Target, the bifunctional adenosylcobinamide kinase/adenosylcobinamide-phosphate guanylyltransferase from Oscillospiraceae (possibly a single domain of it): MTLITGPAFQGKLEYSKKHWPESIEKYFDGEDCDYALAKGADVINNYHHLIRRLLDHSIDPVTYTDELIRINPCCVVIMNDIGSGVIPIEKKDRVWREAVGRCGCLIAEHADRVIRVMCGIPTALKGELP

Starting binder, an 83-residue minibinder: GIDWEKIFEKFKKGEFELSDEEYKEIKKQLEKYGMKGFDFKKIKNPLRKAFILSFLLFKVGKKDLAEELYKENFDTDFEKLFN

Modelled complex:
């Protein structure tokens, strides 16, 4: 399993497409993908948005993520670094930020590779760059 | 057409050899739901196969079989996830 993280608009998706081009047809977007089918995807972009949607539908994102790891251990997960910036006023947004952090740590714990992309430049936080 | 109940029973028994027609229909259904180029035959992970088959059984109207297969393997709420 590979986790690709970093701030928004830093080239994470473009980096993924460069190194996993054979999976392009199986890219799912967390903003609008089918929750069930996403567990079978090769690449899930915007996983932090998927987590928000799971919470909105009363699905536990940690349980969902644990099952993703077991079902699809080769999945590439792309998610924004949510921990930076202004702390949200709304309880819902604070719950979301916490869930993103917990799911990210769970993925990173089981991943062979964790990559942070900043300004299009990859840094291996765990494992080796592809 | 293919017999989804027969596919379910084959899977429950650990018989992963489906006919070429069965694999072709599975691929067609996965493409209908946004998984273009996905090859179910090439999946080696039994849990991944079980999950995908549960999804397909649900989508073709075999809800009771889908739920049975799903709940043997997974804890995320079936109704919330698949609806």
């Amino acid at each position: 399993m590979t986790l690709i993280t970093g701030p928004a608009f830093q080239g994470k998706l473009e980096y993924s497409k460069k190194h996993w081009p054979e999976s392009i047809e199986k890219y799912f977007d967390g903003e609008d993908c089918d929750y069930a089918l996403a567990k079978g995807a090769d690449v899930i972009n915007n996983y932090h948005h998927l987590i928000r949607r799971l919470l909105d539908h009363s699905i536990d994102p940690v349980t969902y993520t644990d099952e993703l790891i077991r079902i699809n251990p080769c999945c590439v997960v792309i998610m924004n670094d949510i921990g930076s910036g202004v702390i949200p006023i709304e309880k819902k947004d604070r719950v979301w930020r916490e869930a993103v952090g917990r799911c990210g740590c769970l993925i990173a714990e089981h991943a062979d590779r964790v990559i942070r992309v900043m300004c299009g430049i990859p840094t291996a936080l765990k494992g080796e760059l592809p | 057409g293919i017999d989804w109940e027969k596919i379910f029973e084959k899977f429950k028994k650990g018989e992963f050899e489906l006919s070429d027609e069965e694999y072709k229909e599975i691929k067609k259904q996965l493409e209908k739901y946004g998984m273009k180029g996905f090859d179910f035959k090439k999946i080696k992970n039994p849990l991944r196969k079980a999950f995908i088959l549960s999804f397909l059984l649900f989508k073709v109207g075999k809800k009771d079989l889908a739920e049975e297969l799903y709940k043997e393997n997974f804890d995320t709420d079936f109704e919330k996830l698949f609806n």

The site combined helices and loops. One side ran from target K26 and F28 through a largely nonpolar stretch, Y35 to A41, flanked by the acidic D34 and D42. The other included S58 and I59 in a loop, Y64, E67, R70 and I71 on a helix, and N72 just beyond it.

In the starting design, helix 3 of the binder laid R48, F51 and F55 across this surface. Binder M35 and F38 reached toward target K26, F28, L37 and G40, while the loop at binder positions 74 to 76 met target E67 and I71. Helix 5 added K80, L81 and F82.

All structures and binding effects described here are computed predictions, not measurements. Each variant was made from the template, meaning the best design up to that point, and compared with it. All substitutions are in the binder.

## Variant 1: E17S

With E17S in place, predicted binding to the target was about the same as for the template. Position 17 lay in a loop away from the site, and neither the glutamate nor the smaller, uncharged serine made a lasting contact with the target. The starting design remained the template.

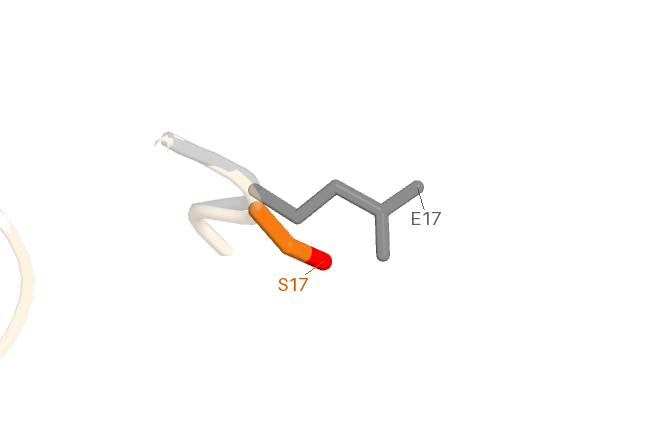
E17S, with no target residue near enough to draw; close-ups show the old side chain in gray, the new one in orange and target residues in blue. Throughout, dashed lines are the polar contacts of just the one model drawn; a bond that most other predictions lack is treated as absent in the text.

## Variant 2: F55Y

The model suggested that F55Y left affinity for the target higher than before. On helix 3, the phenylalanine had rested against target A36 and L37. Tyrosine kept those contacts, extended onto target D34 and formed a hydrogen bond with it. Elsewhere, binder L47 settled against target I71 and binder R48 against target N72.

Tyrosine can cover a nonpolar patch while offering its hydroxyl to a polar rim. The gain may have come from the wider contact, though the hydrogen bond's own share could not be separated out. F55Y was carried forward.

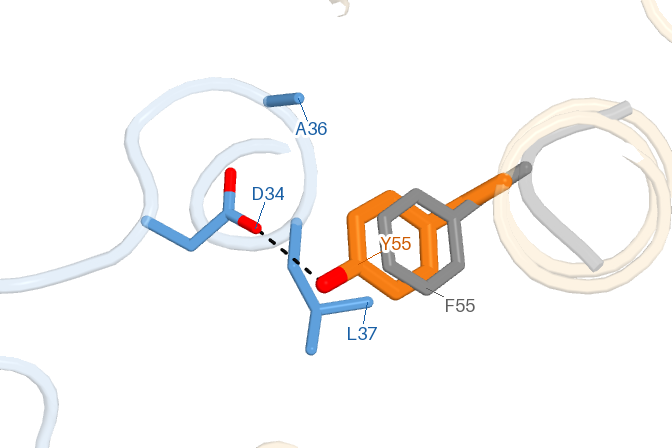
F55Y beside target D34, A36 and L37.

## Variant 3: F51Y

F51Y was tried, and binding to the target rose, according to the model. Position 51, one turn earlier on helix 3, sat between target A36, K39 and I71. Tyrosine preserved the phenylalanine's packing on these residues and added a hydrogen bond to the backbone of A36. The likely benefit was a polar anchor gained without giving up any ring contact. The template now carried F51Y and F55Y.

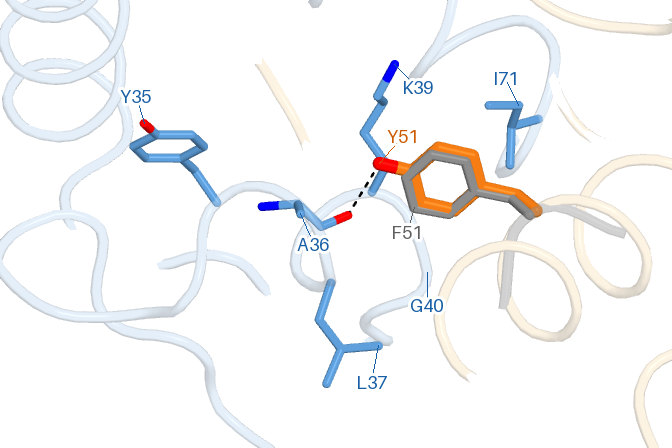
F51Y among target Y35, A36, L37, K39, G40 and I71.

## Variant 4: R48D

With R48D in place, predicted binding was far weaker than for the template. The arginine on helix 3 had formed a salt bridge with target D42 and hydrogen bonds with N72 and the backbone of G40. Aspartate lost all of this and simply lay against target I71. Binder M35 also came away from target F28, G40 and A41, and new contacts from binder F38 and N45 did not compensate.

A short acid can neither reach as far as arginine nor donate its hydrogen bonds, and it probably suffered from being near D42 as well. R48 was retained.

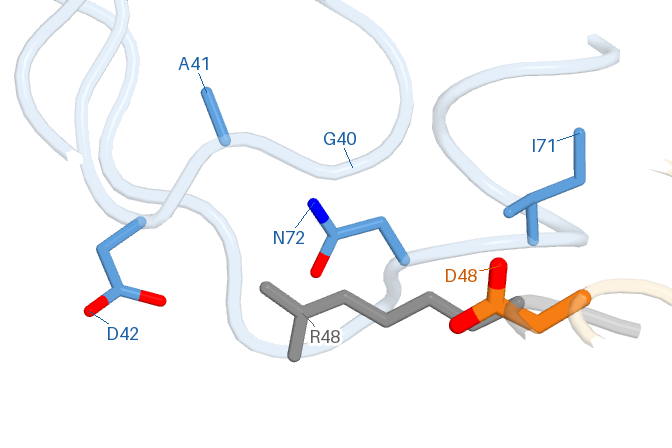
R48D with target G40, A41, D42, I71 and N72.

## Variant 5: M35G and K80R

The model suggested that M35G with K80R left affinity where it was. In its loop, the methionine had covered target F28, L37, G40 and A41, whereas glycine only grazed L37. Binder F38 took up contacts with F28, L37 and G40, which may have made up for the missing side chain. On helix 5, arginine did what lysine had done, hydrogen bonding to the backbone of target S58 and lying along S58 and I59.

Binder L47 lost its contacts with target R70 and I71, and binder R48 lost its salt bridge to target D42, suggesting that this bridge was not the whole of R48's value. Neither substitution was kept.

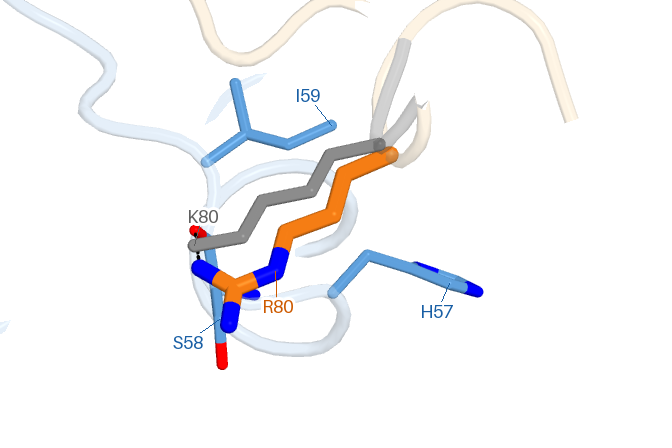
K80R next to target H57, S58 and I59.

## Variant 6: N45F

N45F was tried, and modelled binding held steady. In the template, this loop asparagine only brushed target R70, I71 and P73. Phenylalanine packed against I71 and P73, both reasonable partners for a ring, while binder K36 lost contact with target E25. Extra nonpolar contact at this edge apparently brought no net benefit, and the template was unchanged.

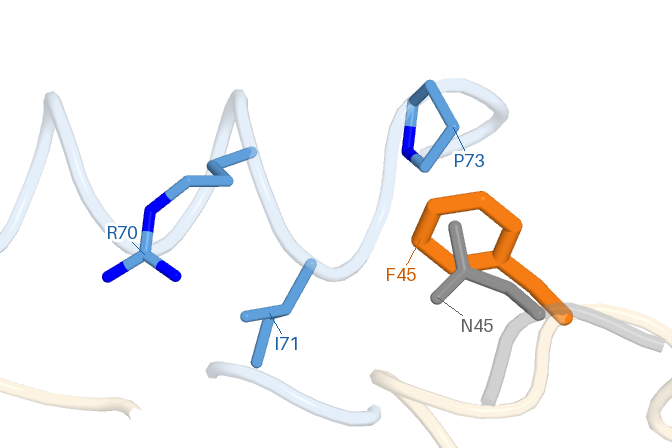
N45F near target R70, I71 and P73.

## Variant 7: Y55V and N73W

With Y55V and N73W in place, predicted binding was weaker than for the template. Valine still touched target A36 and L37 but no longer reached D34. Position 73, on helix 4, hydrogen bonded to target R70 through its own backbone, and tryptophan left that intact. Binder K59 picked up a salt bridge to target D34 and contact with L37, while binder M35 slipped off target G40 and A41.

Replacing a broad ring with a small branched side chain was a plausible cost, but the tryptophan could also have contributed. Both substitutions were dropped.

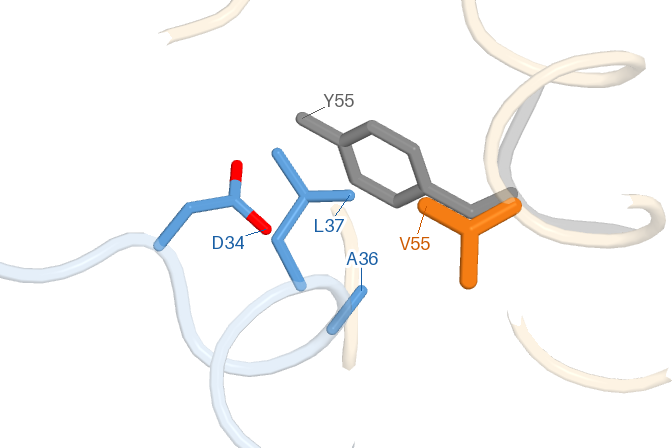
Y55V beside target D34, A36 and L37.

## Variant 8: K59T

The model suggested that K59T left affinity lower than before. The lysine on helix 3 had made only glancing contact with target D34, and threonine made no steady contact at all. Binder M35 lost target A41, and binder L47 lost target R70 and I71. A long, positive side chain near D34 may have supplied useful attraction even without a persistent salt bridge, and threonine is also less suited to a helix. K59 stayed.

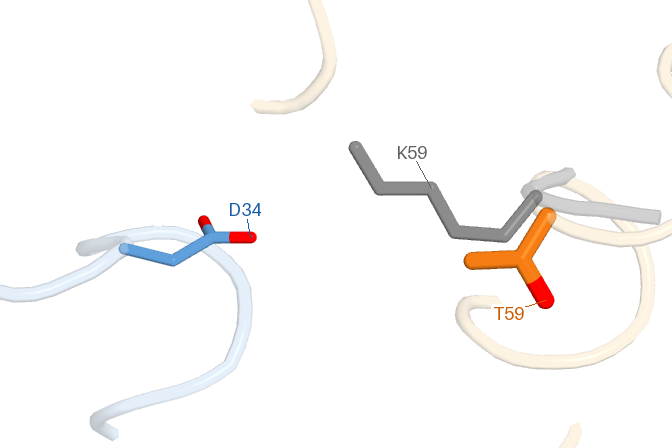
K59T and target D34.

## Variant 9: Y55F and E67K

Y55F and E67K were tried together, and binding rose, according to the model. Restoring phenylalanine removed the hydrogen bond to target D34, but the ring now packed on D34 as well as A36 and L37. Binder position 67, on helix 4 and distinct from target E67, had no steady target contact as either glutamate or lysine. Binder L30, on helix 2, gained contact with target L37.

The hydroxyl at 55 was therefore dispensable in this setting, and ring coverage seemed the more consistent feature. The charge reversal might have acted at a distance or within the binder, but neither substitution could be credited alone. Both were carried forward, so the template differed from the start by F51Y and E67K.

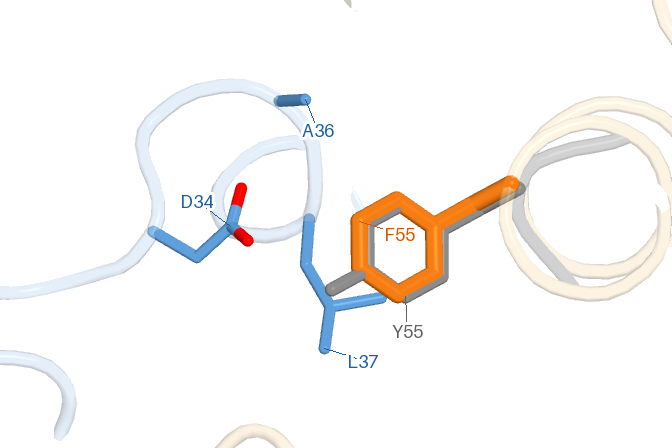
Y55F against target D34, A36 and L37.

## Variant 10: R48E

With R48E in place, predicted binding was far weaker than for the template. Like aspartate, glutamate rested on target I71 and gave up the arginine's bonds to G40, D42 and N72. Binder L30, L47 and I52 also lost their contacts, with target L37, I71 and G40 respectively. Binder N45 bonded to the backbone of target R70 and I71, and binder F74 gained target E67, without rescuing the result.

The longer acid did not solve the problem, which suggested that the position needed positive charge, hydrogen bond donors or both. The template kept R48.

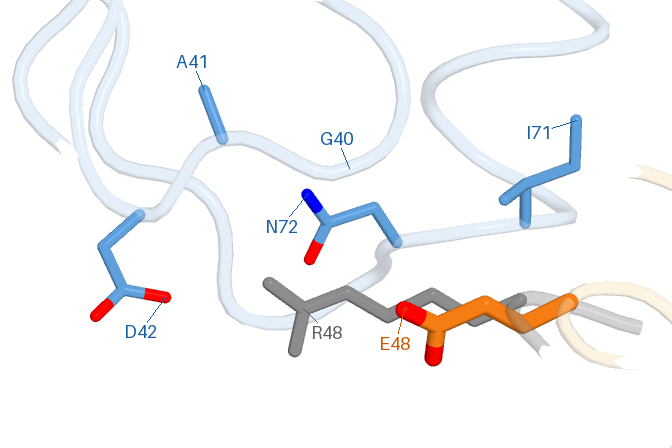
R48E with target G40, A41, D42, I71 and N72.

## Variant 11: F74E

The model suggested that F74E left affinity essentially unchanged. The loop phenylalanine had leaned on target I71, and glutamate found no lasting partner. A backbone-to-backbone hydrogen bond appeared between binder R48 and target I71. Either it offset the loss or the ring had contributed little. F74E was not adopted.

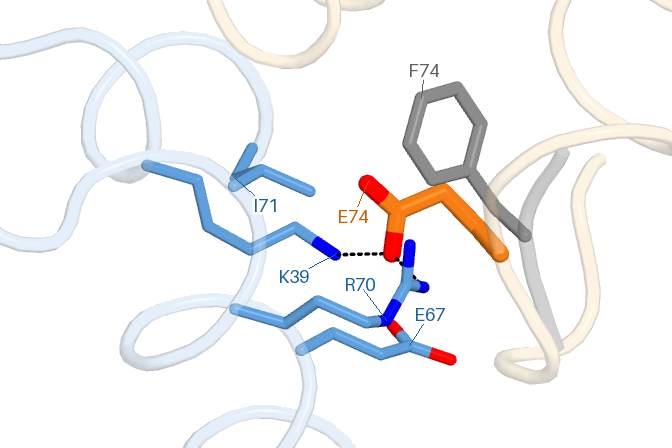
F74E near target K39, E67, R70 and I71.

## Variant 12: I52M and N73A

I52M and N73A were tried together, and modelled binding dropped sharply. On helix 3, isoleucine had packed on target G40. Methionine kept that contact and extended to target L37, while binder L30 lost its own contact with L37. Alanine at 73 retained the backbone hydrogen bond to target R70.

These small shifts did not explain so large a drop. Methionine may have crowded L30, or either substitution may have disturbed the binder's fold. Neither was kept.

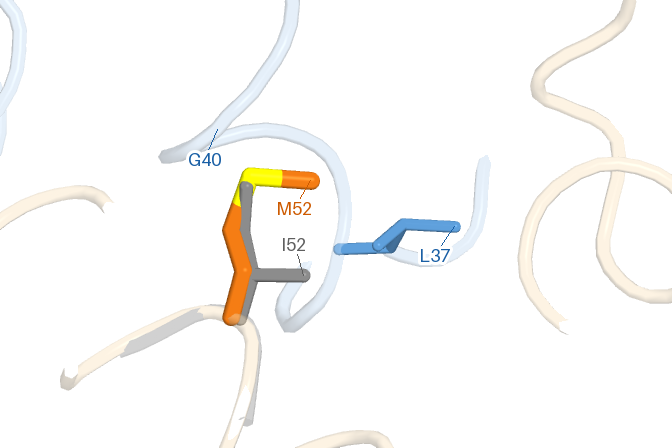
I52M beside target L37 and G40.

## Variant 13: E79D

With E79D in place, predicted binding was far weaker than for the template. Neither acid at this helix 5 position made steady contact with the target. Binder K59 gained a salt bridge to target D34 and binder L30 lost target L37, which hardly accounted for the result. Aspartate favors helices less than glutamate does, so it may have unsettled the helix that presented K80, L81 and F82. E79 was retained.

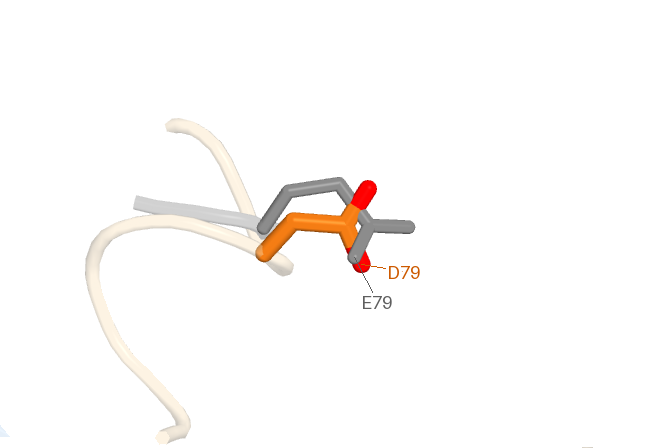
E79D, with no target residue close enough to be shown.

## Variant 14: F74M

The model suggested that F74M left affinity about where it was. Methionine kept the phenylalanine's contact with target I71 and also lay against target E67. Since aromatic, acidic and flexible nonpolar side chains had all fared alike, position 74 appeared tolerant. The template stayed as it was.

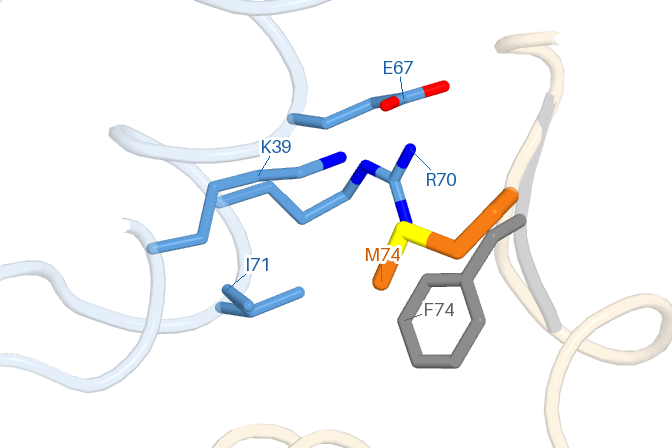
F74M near target K39, E67, R70 and I71.

## Variant 15: N73D and T76M

N73D and T76M were tried together, and predicted binding fell. Aspartate at 73 kept the backbone hydrogen bond to target R70. In the following loop, T76 had bonded to target E67 through both its backbone and its side chain. Methionine kept the backbone bond but traded the hydroxyl's bond for packing on target I59, T63, Y64 and E67. Binder K80 stopped packing on target S58.

The broader nonpolar contact may not have repaid the lost hydrogen bond, although the added charge at 73 could equally have been responsible. The pair was dropped.

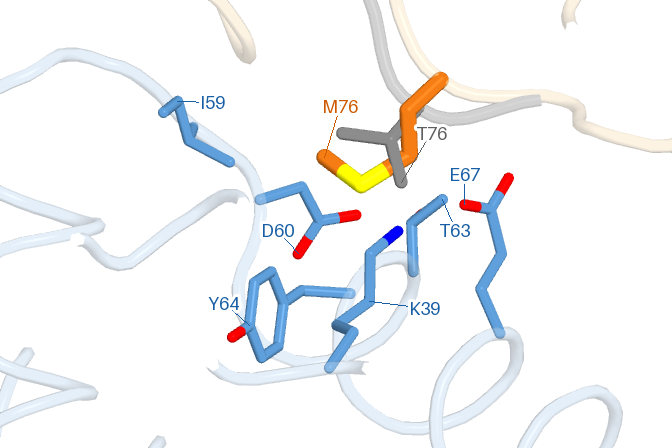
T76M among target K39, I59, D60, T63, Y64 and E67.

## Variant 16: Y51F and L81F

With Y51F and L81F in place, predicted binding was far weaker than for the template, and the binder could not be placed on the target with confidence. In the template, Y51 had bonded to the backbone of target A36 and packed on A36, K39 and I71. L81, on helix 5, had fitted against target Y35, A36 and Y64.

The new contacts could not be read reliably. Earlier designs had bound in the model with F51, which cast suspicion on the bulkier ring at 81, but that substitution was never tested alone. Neither was kept.

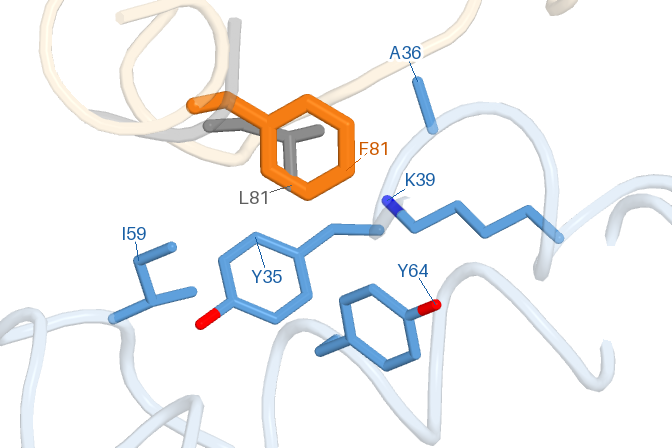
L81F with target Y35, A36, K39, I59 and Y64.

## The final design

The best design was variant 9, which differed from the start by F51Y and E67K. Its predicted binding was far stronger than that of the starting design, and its interface was modelled with confidence.

Final sequence: GIDWEKIFEKFKKGEFELSDEEYKEIKKQLEKYGMKGFDFKKIKNPLRKAYILSFLLFKVGKKDLAKELYKENFDTDFEKLFN

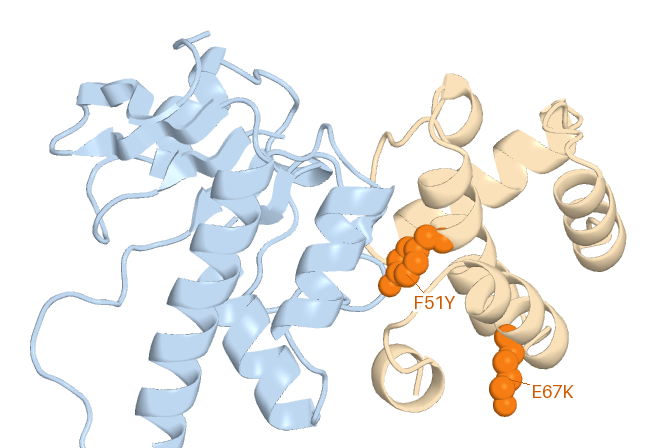
The final complex, with the target in pale blue, the binder in pale orange and the side chains that differ from the start as orange spheres.

## What the target wants

The predictions favored an interface built around binder helix 3. They called for arginine at 48 to engage target G40, D42 and N72, tyrosine at 51 to pack between target A36, K39 and I71 and bond to the A36 backbone, and an aromatic ring at 55 to cover target D34, A36 and L37. Lysine at 59, near target D34, was preferred to threonine.

In support, the best design had T76 bonded to target E67, a long basic residue at 80 beside target S58, and L81 against target Y35, A36 and Y64. Binder positions 17, 45 and 74 tolerated the changes tried, as did 35 and 80 when changed together. Binder K67 belonged to the best design, though its own contribution was unresolved.

The clearest things to avoid, by these predictions, were an acid at binder position 48 and aspartate at 79, despite the latter's lack of target contact. Y55V, I52M, T76M, L81F and all the replacements of N73 warrant caution, having appeared only in pairs with weaker predicted binding. Added nonpolar contact was no guarantee of a gain, and the predictions favored keeping the central rings and their neighboring polar anchors in place.